The target is a DUF3168 domain-containing protein from Pseudomonadota.

Target sequence: MSAGIETSIWLALKSRIDTLPLAYPRAWPGQTFQVPSSGGLPQPYLRVGRVSADPVRLFLGDGEPHRRTGSLMVTLVHPLGQAVAVYDQIAAGIAAHFVDGTEMAYGDLVITVRDYPHVQEGYEDTGYWSVPVRIPWRCYA

Starting minibinder sequence: SASEFIKEAWKRLEELDEKVGKSPEEAMKFAAEDYEELKEEIRKEGKKAGLSEGQIALLQAMVEAQAEIYRQAAEEN

Predicted starting complex, target first:
Amino acid sequence: MSAGIETSIWLALKSRIDTLPLAYPRAWPGQTFQVPSSGGLPQPYLRVGRVSADPVRLFLGDGEPHRRTGSLMVTLVHPLGQAVAVYDQIAAGIAAHFVDGTEMAYGDLVITVRDYPHVQEGYEDTGYWSVPVRIPWRCYA
Amino acid sequence: SASEFIKEAWKRLEELDEKVGKSPEEAMKFAAEDYEELKEEIRKEGKKAGLSEGQIALLQAMVEAQAEIYRQAAEEN
């Protein structure tokens, strides 16, 4: 009936991504995704992924929740043809949605952006320029 | 409000992309001015709607990136 902790973490992260004002299609982890095109031309999209660390027992205190951390990855995947600075500017717009201290919630679970989002070095892959935005997060559950 | 303006700018960008996508080679000759007009409207009306300079720059970069996709396709044909 109720979602497990890993599912709740994902749903909290997804709910924040759902409010991102960029309307590019999202390639969600574990789901089939049709790469967007228009008039036969490839179109930009966002690839969403995450990395979670093993839970860490809170340092002291009997019965306290575990500290959980990880990173949400939102990668801009954009057709080639622009100056790299343009792609980085769009990626910075993604990062601005997840500033330090942003809270993301599902049910009673609250996940907080930890530190700051990091716009990583872009790279070329198969006709696209990809710019990963890594968003470190934490929660106590 | 700023949120409503952003949604409307996306809708207009989507409409331009659909128009050009139906006939990229011919449509891009005329659509280039439309993309530039949209960028200028974002600059002018975005301030009135409460967008920050960073939000305006973001929307303009996205519009230019879309225009460049079609511009390159039109030149290759």
């Amino acid at each position: 009936m109720s979602a497990g902790i890993e599912t709740s973490i994902w749903l909290a992260l997804k709910s924040r991504i759902d409010t991102l004002p960029l309307a590019y299609p999202r390639a969600w982890p574990g789901q089939t995704f049709q790469v967007p095109s228009s008039g036969g031309l490839p179109q930009p999209y966002l690839r969403v992924g995450r990395v979670s660390a093993d839970p860490v027992r809170l340092f002291l205190g009997d019965g306290e929740p575990h500290r959980r951390t990880g990173s949400l990855m939102v990668t801009l995947v954009h057709p080639l043809g622009q100056a790299v600075a343009v792609y980085d500017q769009i990626a910075a717009g993604i990062a601005a949605h997840f500033v330090d201290g942003t809270e993301m919630a599902y049910g009673d679970l609250v996940i907080t952006v930890r530190d700051y989002p990091h716009v990583q070095e872009g790279y070329e892959d198969t006709g696209y320029w990809s710019v990963p935005v890594r968003i470190p997060w934490r929660c106590y559950a | 409000s700023a949120s409503e303006f952003i949604k409307e700018a996306w809708k207009r960008l989507e409409e331009l992309d659909e128009k050009v996508g139906k006939s990229p080679e011919e449509a891009m000759k005329f659509a280039a001015e439309d993309y530039e007009e949209l960028k200028e409207e974002i600059r002018k009306e975005g301030k009135k709607a409460g967008l920050s300079e960073g939000q305006i720059a973001l929307l303009q970069a996205m519009v230019e990136a879309q225009a460049e996709i079609y511009r390159q396709a039109a030149e290759e044909n």

Every structure here is computed, and every outcome is inferred from those models rather than measured.

## Variant 1: positions 6, 10 and 65

With proline in place of Ile6, arginine in place of Trp10 and isoleucine in place of Ala65, the binder is predicted to bind the target more loosely. Neither this variant nor the starting design docks reliably, so there are no contacts to compare. Proline may disturb the binder's first helix, but its effect cannot be separated from the others. The starting sequence remains the working design.

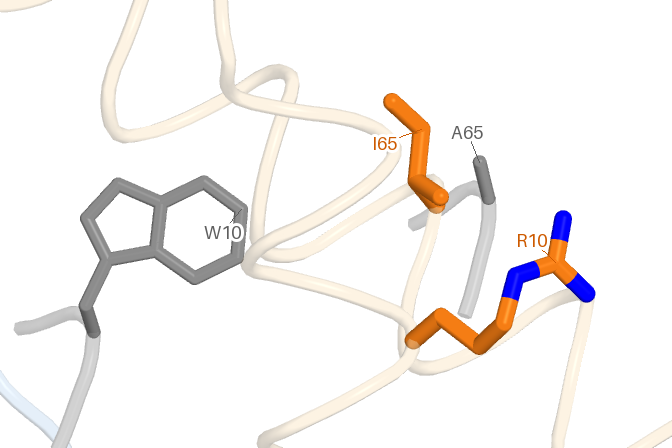
Arginine in place of Trp10 and isoleucine in place of Ala65, with the old binder laid onto the new pose; old side chains are gray, new ones orange and target residues blue, though none is near enough to appear here. Here and below, any dashes link polar atoms that lie close in one sampled model; only those that persist from model to model count as bonds in the text.

## Variant 2: position 66

Phenylalanine in place of Gln66 is likely a setback for predicted binding. It exchanges a polar amide on the binder's third helix for an aromatic ring. The binder still has no dependable placement on the target, so contacts cannot explain the result, and the mutation is dropped.

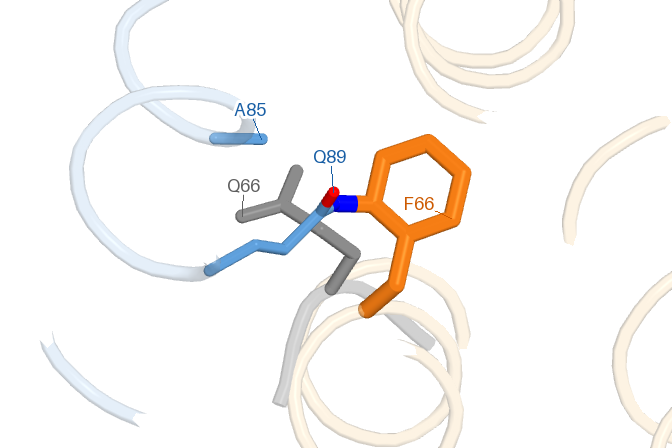
Phenylalanine in place of Gln66 near target Ala85 and Gln89, with the old binder laid onto the new pose.

## Variant 3: position 62

Should the binder carry serine in place of Met62, its predicted affinity rises sharply. The model now settles on a definite pose, in which Ser62, on the third helix, only grazes target Leu22, Tyr24 and Ile90. Since serine makes so little contact, the benefit probably comes from removing bulk: the long methionine may keep the helix from seating. This variant becomes the working design.

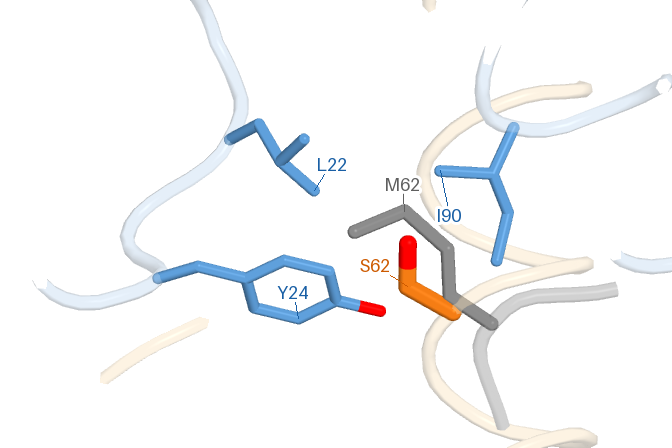
Serine in place of Met62, with target Leu22, Tyr24 and Ile90.

## Variant 4: positions 14, 28 and 36

With phenylalanine in place of Glu14, glutamate in place of Met28 and proline in place of Glu36, the binder is expected to hold the target more tightly. Glu14, on the first helix, has no lasting contact, whereas Phe14 rests against Ala23 in a target loop. Positions 28 and 36, on the second helix, make no consistent contact before or after. Elsewhere, binder Gln72 gains packing against target Gly81, and binder Gln66 loses its packing against target Pro44.

A ring suits alanine's methyl group better than a carboxylate does, which may contribute, although no mutation is isolated here. All three carry forward.

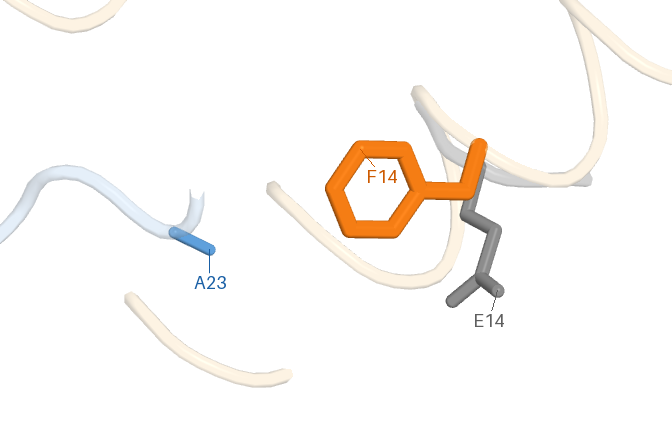
Phenylalanine in place of Glu14, with target Ala23.

## Variant 5: position 10

Serine in place of Trp10 is predicted to be a major setback. From the first helix, the tryptophan hydrogen-bonds to the backbone of target Pro21 and lies across target Leu22, Ala23 and Tyr24. Serine keeps only the Ala23 contact. Binder Phe14 and Gln72 also lose their packing, and new contacts from binder Asp17, Gln55 and Ser62 do not compensate.

This target loop appears to favor what an indole offers, a broad nonpolar face with a hydrogen-bond donor on its edge. Trp10 stays.

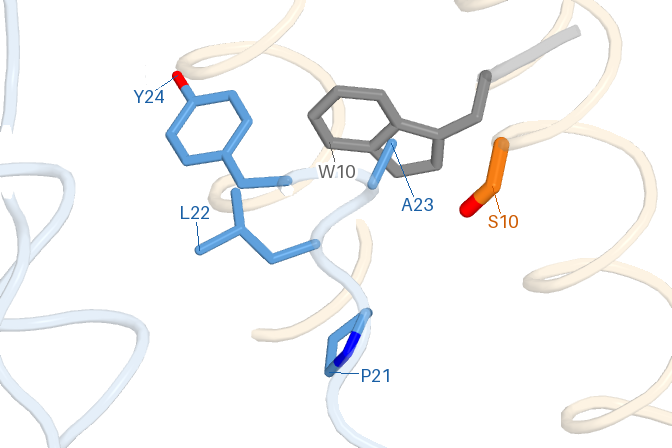
Serine in place of Trp10, with target Pro21, Leu22, Ala23 and Tyr24.

## Variant 6: positions 20 and 77

If the binder takes isoleucine in place of Val20 and glutamine in place of Asn77, its computed affinity falls. Neither position engages the target steadily in either form. Binder Gln55 gains packing against target Pro21, but binder Trp10 loses its hydrogen bond to that residue, and binder Gln72 no longer rests on target Gly81. Those losses may matter, though how such conservative mutations would cause them is unclear. The working design is unchanged.

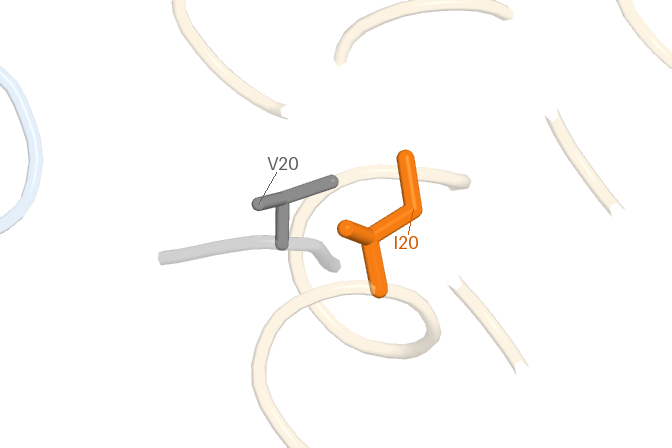
Isoleucine in place of Val20, with no target residue close enough to draw.

## Variant 7: position 69

With valine in place of Ile69, the binder is predicted to bind far more loosely. Ile69, on the third helix, fits against Leu41 in a target loop and His78 in a target strand. With valine, the model no longer places the binder reliably. Both side chains are branched and nonpolar, and valine is just one carbon smaller, so this site seems to depend on isoleucine's exact reach and shape. Ile69 stays.

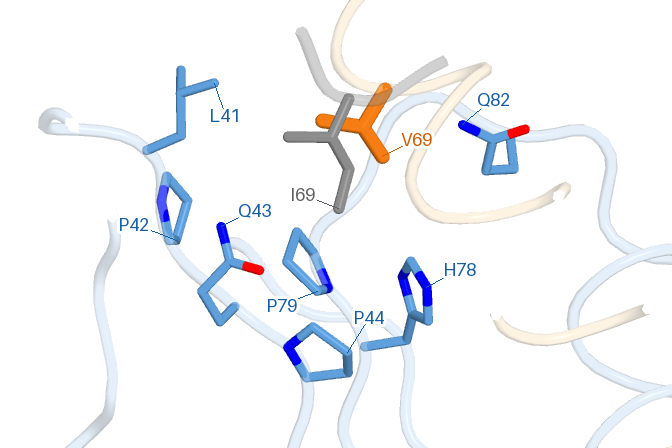
Valine in place of Ile69, with target residues including Leu41, Pro44, His78 and Gln82.

## Variant 8: positions 17 and 72

Glutamine in place of Asp17, together with lysine in place of Gln72, is likely a large setback for modelled binding. Residue 17 only brushes target Ser38 and Gln43 in either form. Lys72 keeps the glutamine's hydrogen bond to the backbone of target Gly81 but loses the packing there. Both mutations also make the binder more positive, which could contribute, but the small change in contacts hardly explains so large a drop. Neither is kept.

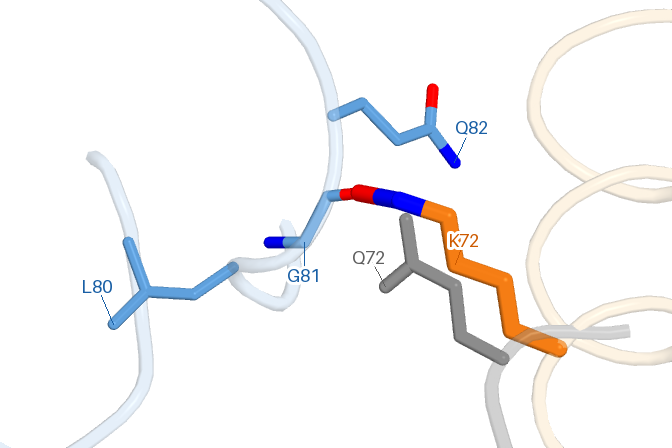
Lysine in place of Gln72, with target Leu80, Gly81 and Gln82.

## Variant 9: positions 14, 65 and 69

Should the binder carry leucine in place of Phe14, glycine in place of Ala65 and serine in place of Ile69, its expected affinity falls steeply. In the working design, Phe14 covers target Ala23, the Ala65 backbone hydrogen-bonds to target Gln82, and Ile69 meets target Leu41 and His78. The variant has no trustworthy pose. Serine removes even more of residue 69 than valine does, and glycine may loosen the helix, but the blame cannot be apportioned. All three are dropped.

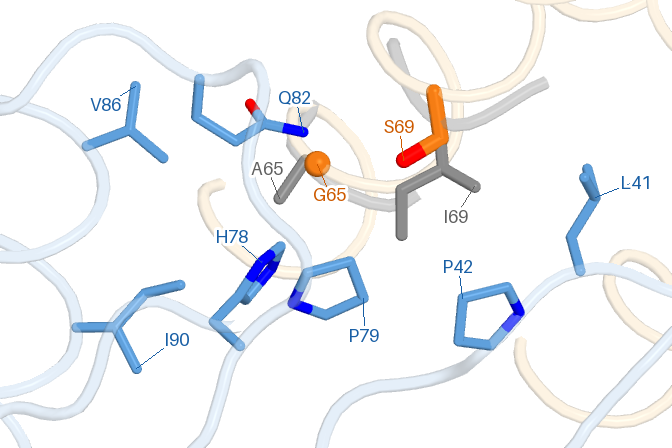
Serine in place of Ile69 and glycine in place of Ala65, laid onto the earlier pose, with target residues including Leu41, His78, Gln82 and Val86.

## Variant 10: positions 55, 72 and 73

With serine in place of Gln55 and methionine in place of both Gln72 and Ala73, predicted binding is much looser. Beforehand, Gln55 skims target Pro21, Gln72 bonds to the backbone of target Gly81, and Ala73 sits against target Leu41. Afterward, the docking is uncertain. Methionine cannot supply the amide's hydrogen bond at 72 and may be too bulky at 73. The working design stands.

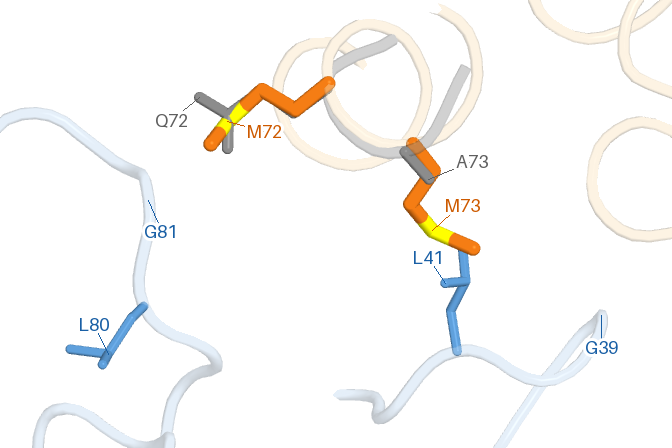
Methionine in place of Gln72 and Ala73, laid onto the earlier pose, with target Gly39, Leu41, Leu80 and Gly81.

## Variant 11: positions 21 and 73

Histidine in place of Gly21, with valine in place of Ala73, is expected to be a severe setback. Gly21 lightly touches target Gly39, and Ala73 lies against target Leu41. With both enlarged, the binder finds no reliable placement. Crowding against this stretch of the target would fit both this result and the one with Met73, although position 73 changes in company each time. Both small residues stay.

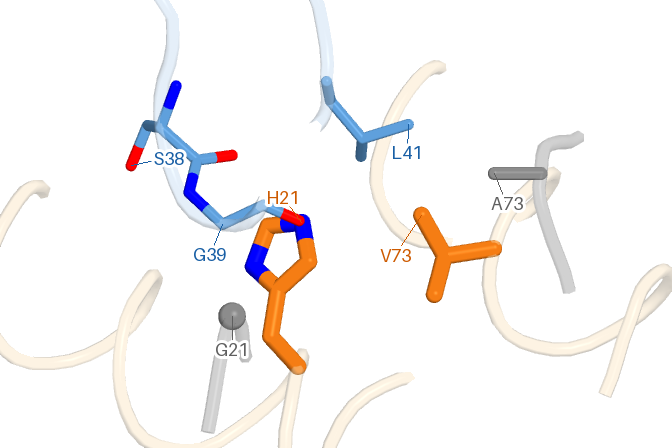
Histidine in place of Gly21 and valine in place of Ala73, with target Ser38, Gly39 and Leu41.

## Variant 12: positions 10, 17 and 65

If the binder takes arginine in place of Trp10, glutamine in place of Asp17 and isoleucine in place of Ala65, its modelled affinity drops sharply. Trp10's hold on the target loop from Pro21 to Tyr24, Asp17's light touch on target Ser38 and Gln43, and Ala65's backbone bond to target Gln82 give way to an ill-defined complex. Flexible, charged arginine is probably a poor substitute for an indole, and isoleucine may obstruct a close approach at 65. None carries forward.

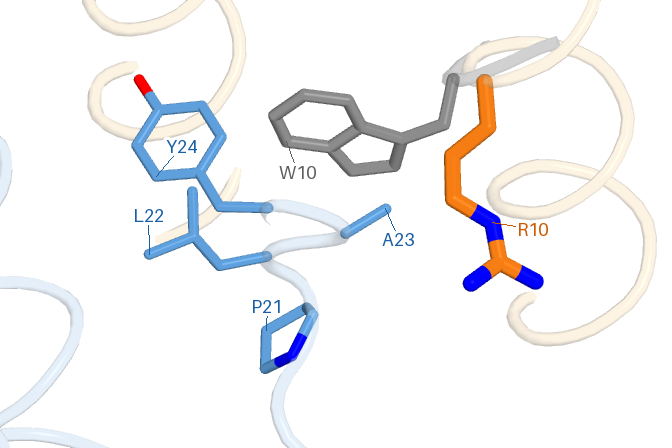
Arginine in place of Trp10, laid onto the earlier pose, with target Pro21, Leu22, Ala23 and Tyr24.

## Variant 13: positions 20 and 60

With isoleucine in place of Val20 and glutamate in place of Gln60, the binder is predicted to bind more tightly. Neither position has a persistent target contact before or after, yet the interface shifts. Binder Gln55 now hydrogen-bonds to the backbone of target Thr19 and nestles against target Pro21 and His97. Meanwhile, binder Ile69 and Tyr70 lose their packing against target Leu41, and Tyr70 loses a hydrogen bond to target Ser38.

The effect seems indirect. Ile20 also appears in the unfavorable variant 6, which hints at a role for Glu60 without isolating it. Both mutations join the working design.

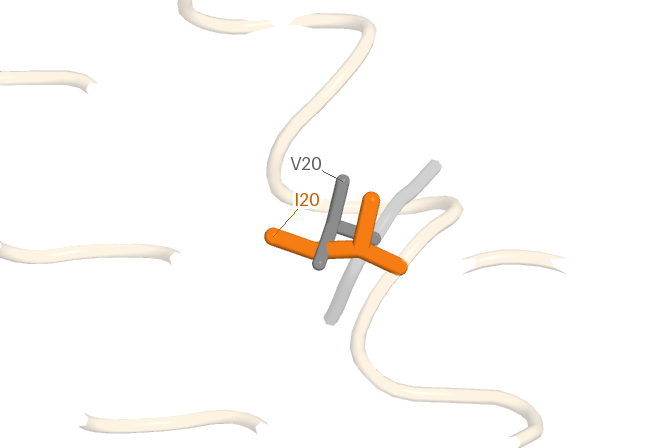
Isoleucine in place of Val20, with the old binder laid onto the new pose and no target residue close enough to draw.

## Variant 14: positions 6, 55 and 61

Histidine in place of Ile6, threonine in place of Gln55 and methionine in place of Ala61 together make a large predicted setback. In the working design, Ile6 leans on target Pro21, Gln55 reaches target Thr19, Pro21 and His97, and Ala61 lies against Gln89 in a target helix. The variant cannot be placed with any certainty. Histidine may be too polar, threonine too short or methionine too large. All are dropped.

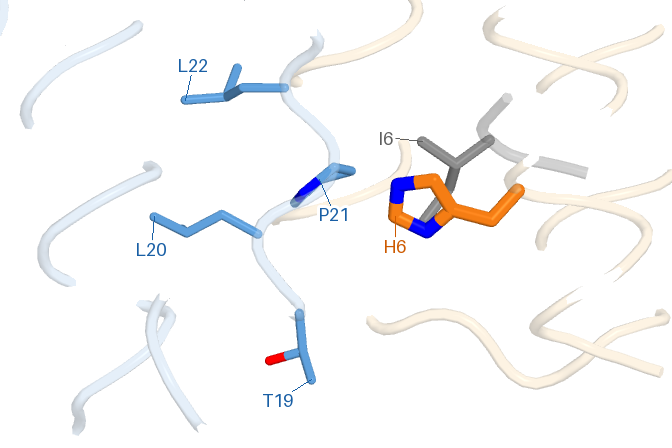
Histidine in place of Ile6, laid onto the earlier pose, with target Thr19, Leu20, Pro21 and Leu22.

## Variant 15: positions 59, 66 and 69

Should the binder carry proline in place of Leu59, isoleucine in place of Gln66 and methionine in place of Ile69, its computed affinity falls a long way. Leu59 ordinarily contacts target Pro21, Gln66 hydrogen-bonds to target Gln43, and Ile69 presses on target His78. No dependable pose survives. Proline may distort the third helix, isoleucine has no side-chain group for hydrogen bonding, and methionine changes the shape at 69, so any of them could be responsible. The working design stands.

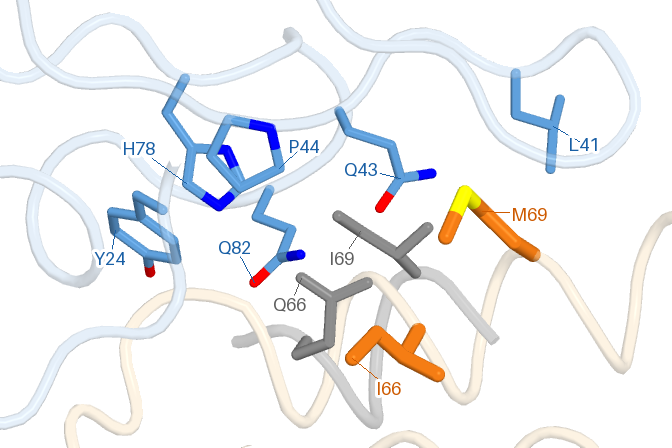
Methionine in place of Ile69 and isoleucine in place of Gln66, laid onto the earlier pose, with target residues including Tyr24, Gln43 and His78.

## Variant 16: position 55

With methionine in place of Gln55, the binder is expected to hold the target far more loosely. Glutamine both bonds to the backbone of target Thr19 and fits against target Pro21 and His97, whereas methionine leaves the docking unresolved. Methionine has comparable length but cannot donate that hydrogen bond, which suggests that the amide matters. The shorter serine and threonine in earlier combinations lack an amide too. Gln55 stays.

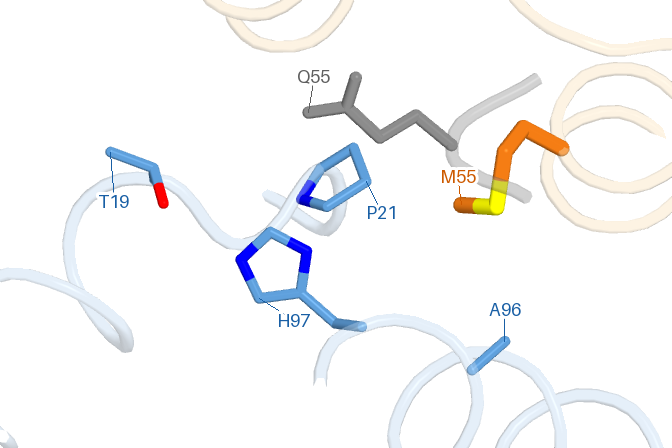
Methionine in place of Gln55, with target Thr19, Pro21, Ala96 and His97.

## Variant 17: position 58

Methionine in place of Leu58 is likely a major setback for predicted affinity. Leu58 fills a nonpolar patch between Pro21 and Leu22 of the target loop and Ile90, Gly93 and Ile94 of a target helix. With methionine, the model finds no convincing arrangement. Hydrophobicity alone appears insufficient, and the compact fork of leucine probably fits where a longer, flexible chain does not. Leu58 stays.

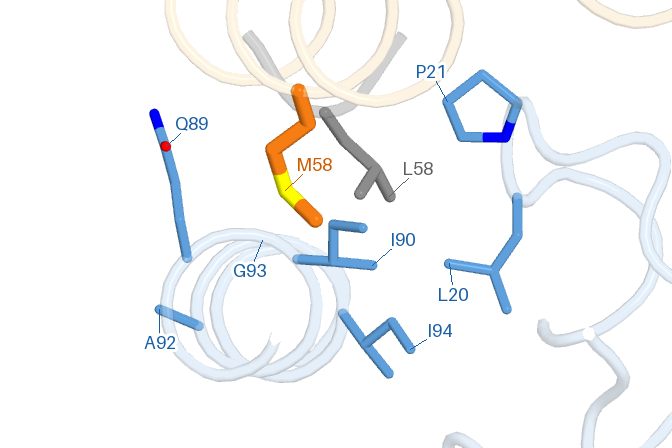
Methionine in place of Leu58, laid onto the earlier pose, with target residues including Pro21, Ile90, Gly93 and Ile94.

## Variant 18: positions 66 and 69

If the binder takes leucine in place of Gln66 and asparagine in place of Ile69, its predicted affinity drops steeply. The hydrogen-bond partner of target Gln43 becomes nonpolar, the nonpolar partner of target His78 becomes polar, and the pose is no longer reliable. Although the pair still comprises an amide and a branched hydrocarbon, it seems to matter where each sits. Neither mutation is kept.

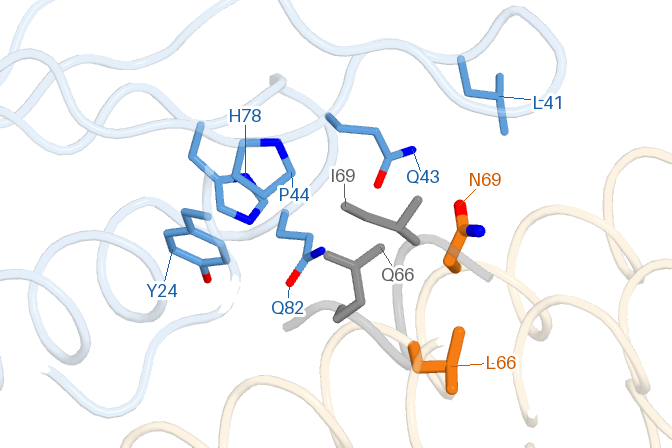
Asparagine in place of Ile69 and leucine in place of Gln66, laid onto the earlier pose, with target residues including Leu41, Gln43 and His78.

## Variant 19: positions 10, 20 and 65

With lysine in place of Trp10, valine in place of Ile20 and isoleucine in place of Ala65, modelled binding is much looser. Trp10 bonds to the backbone of target Pro21 and covers target Leu22 and Ala23, the Ala65 backbone bonds to target Gln82, and Ile20 has no stable contact. The variant lacks a clear docking position. Given variant 5, losing the indole is a plausible cause, though the other mutations may add to it. All three are dropped.

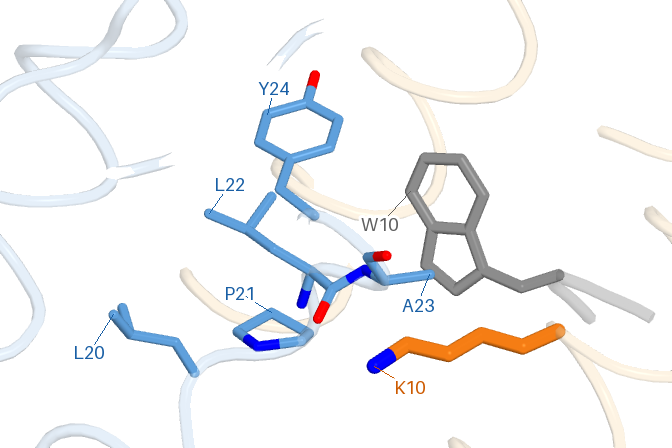
Lysine in place of Trp10, laid onto the earlier pose, with target Leu20 through Tyr24.

## What the target wants

The best design overall is variant 13, which carries Phe14, Ile20, Glu28, Pro36, Glu60 and Ser62. It has a well-defined modelled interface and is predicted to bind far better than the start.

Final sequence: SASEFIKEAWKRLFELDEKIGKSPEEAEKFAAEDYPELKEEIRKEGKKAGLSEGQIALLEASVEAQAEIYRQAAEEN

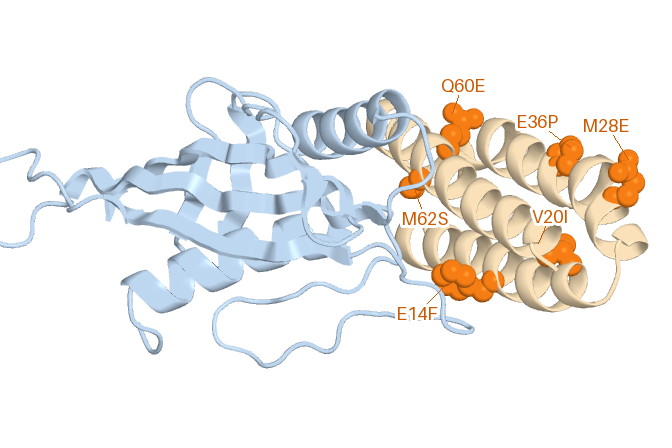
The whole final complex, with the target pale blue, the binder pale orange and the side chains that differ from the start as orange spheres.

The predictions favor a binder whose first and third helices surround the target loop at Pro21 with nonpolar surface. On the first helix, Trp10 supplies both a broad ring and a hydrogen bond to the loop's backbone, flanked by Ile6 on target Pro21 and Phe14 on target Ala23. On the third, Leu59 also meets target Pro21, Leu58 fits between that loop and the target helix, and Ile69, further along, rests on target His78.

They also favor glutamines at binder positions 55, 66 and 72, bonding to target Thr19, Gln43 and Gly81 respectively. Between these, small side chains seem to let the third helix lie close: Ala61 against target Gln89, serine at 62, and Ala65 beside target Gln82, which binder Glu68 also contacts. The evidence is firmest for binder Trp10, Gln55, Leu58, Ser62 and Ile69, where single mutations have large predicted effects.

The changes to avoid, by these predictions, are replacing the indole at 10, removing the interface amides, and adding bulk at 62 or, less certainly, at 61, 65 and 73. Even conservative mutations at 58 and 69 fare poorly, so these sites appear to need the particular shapes of leucine and isoleucine as well as their nonpolar character.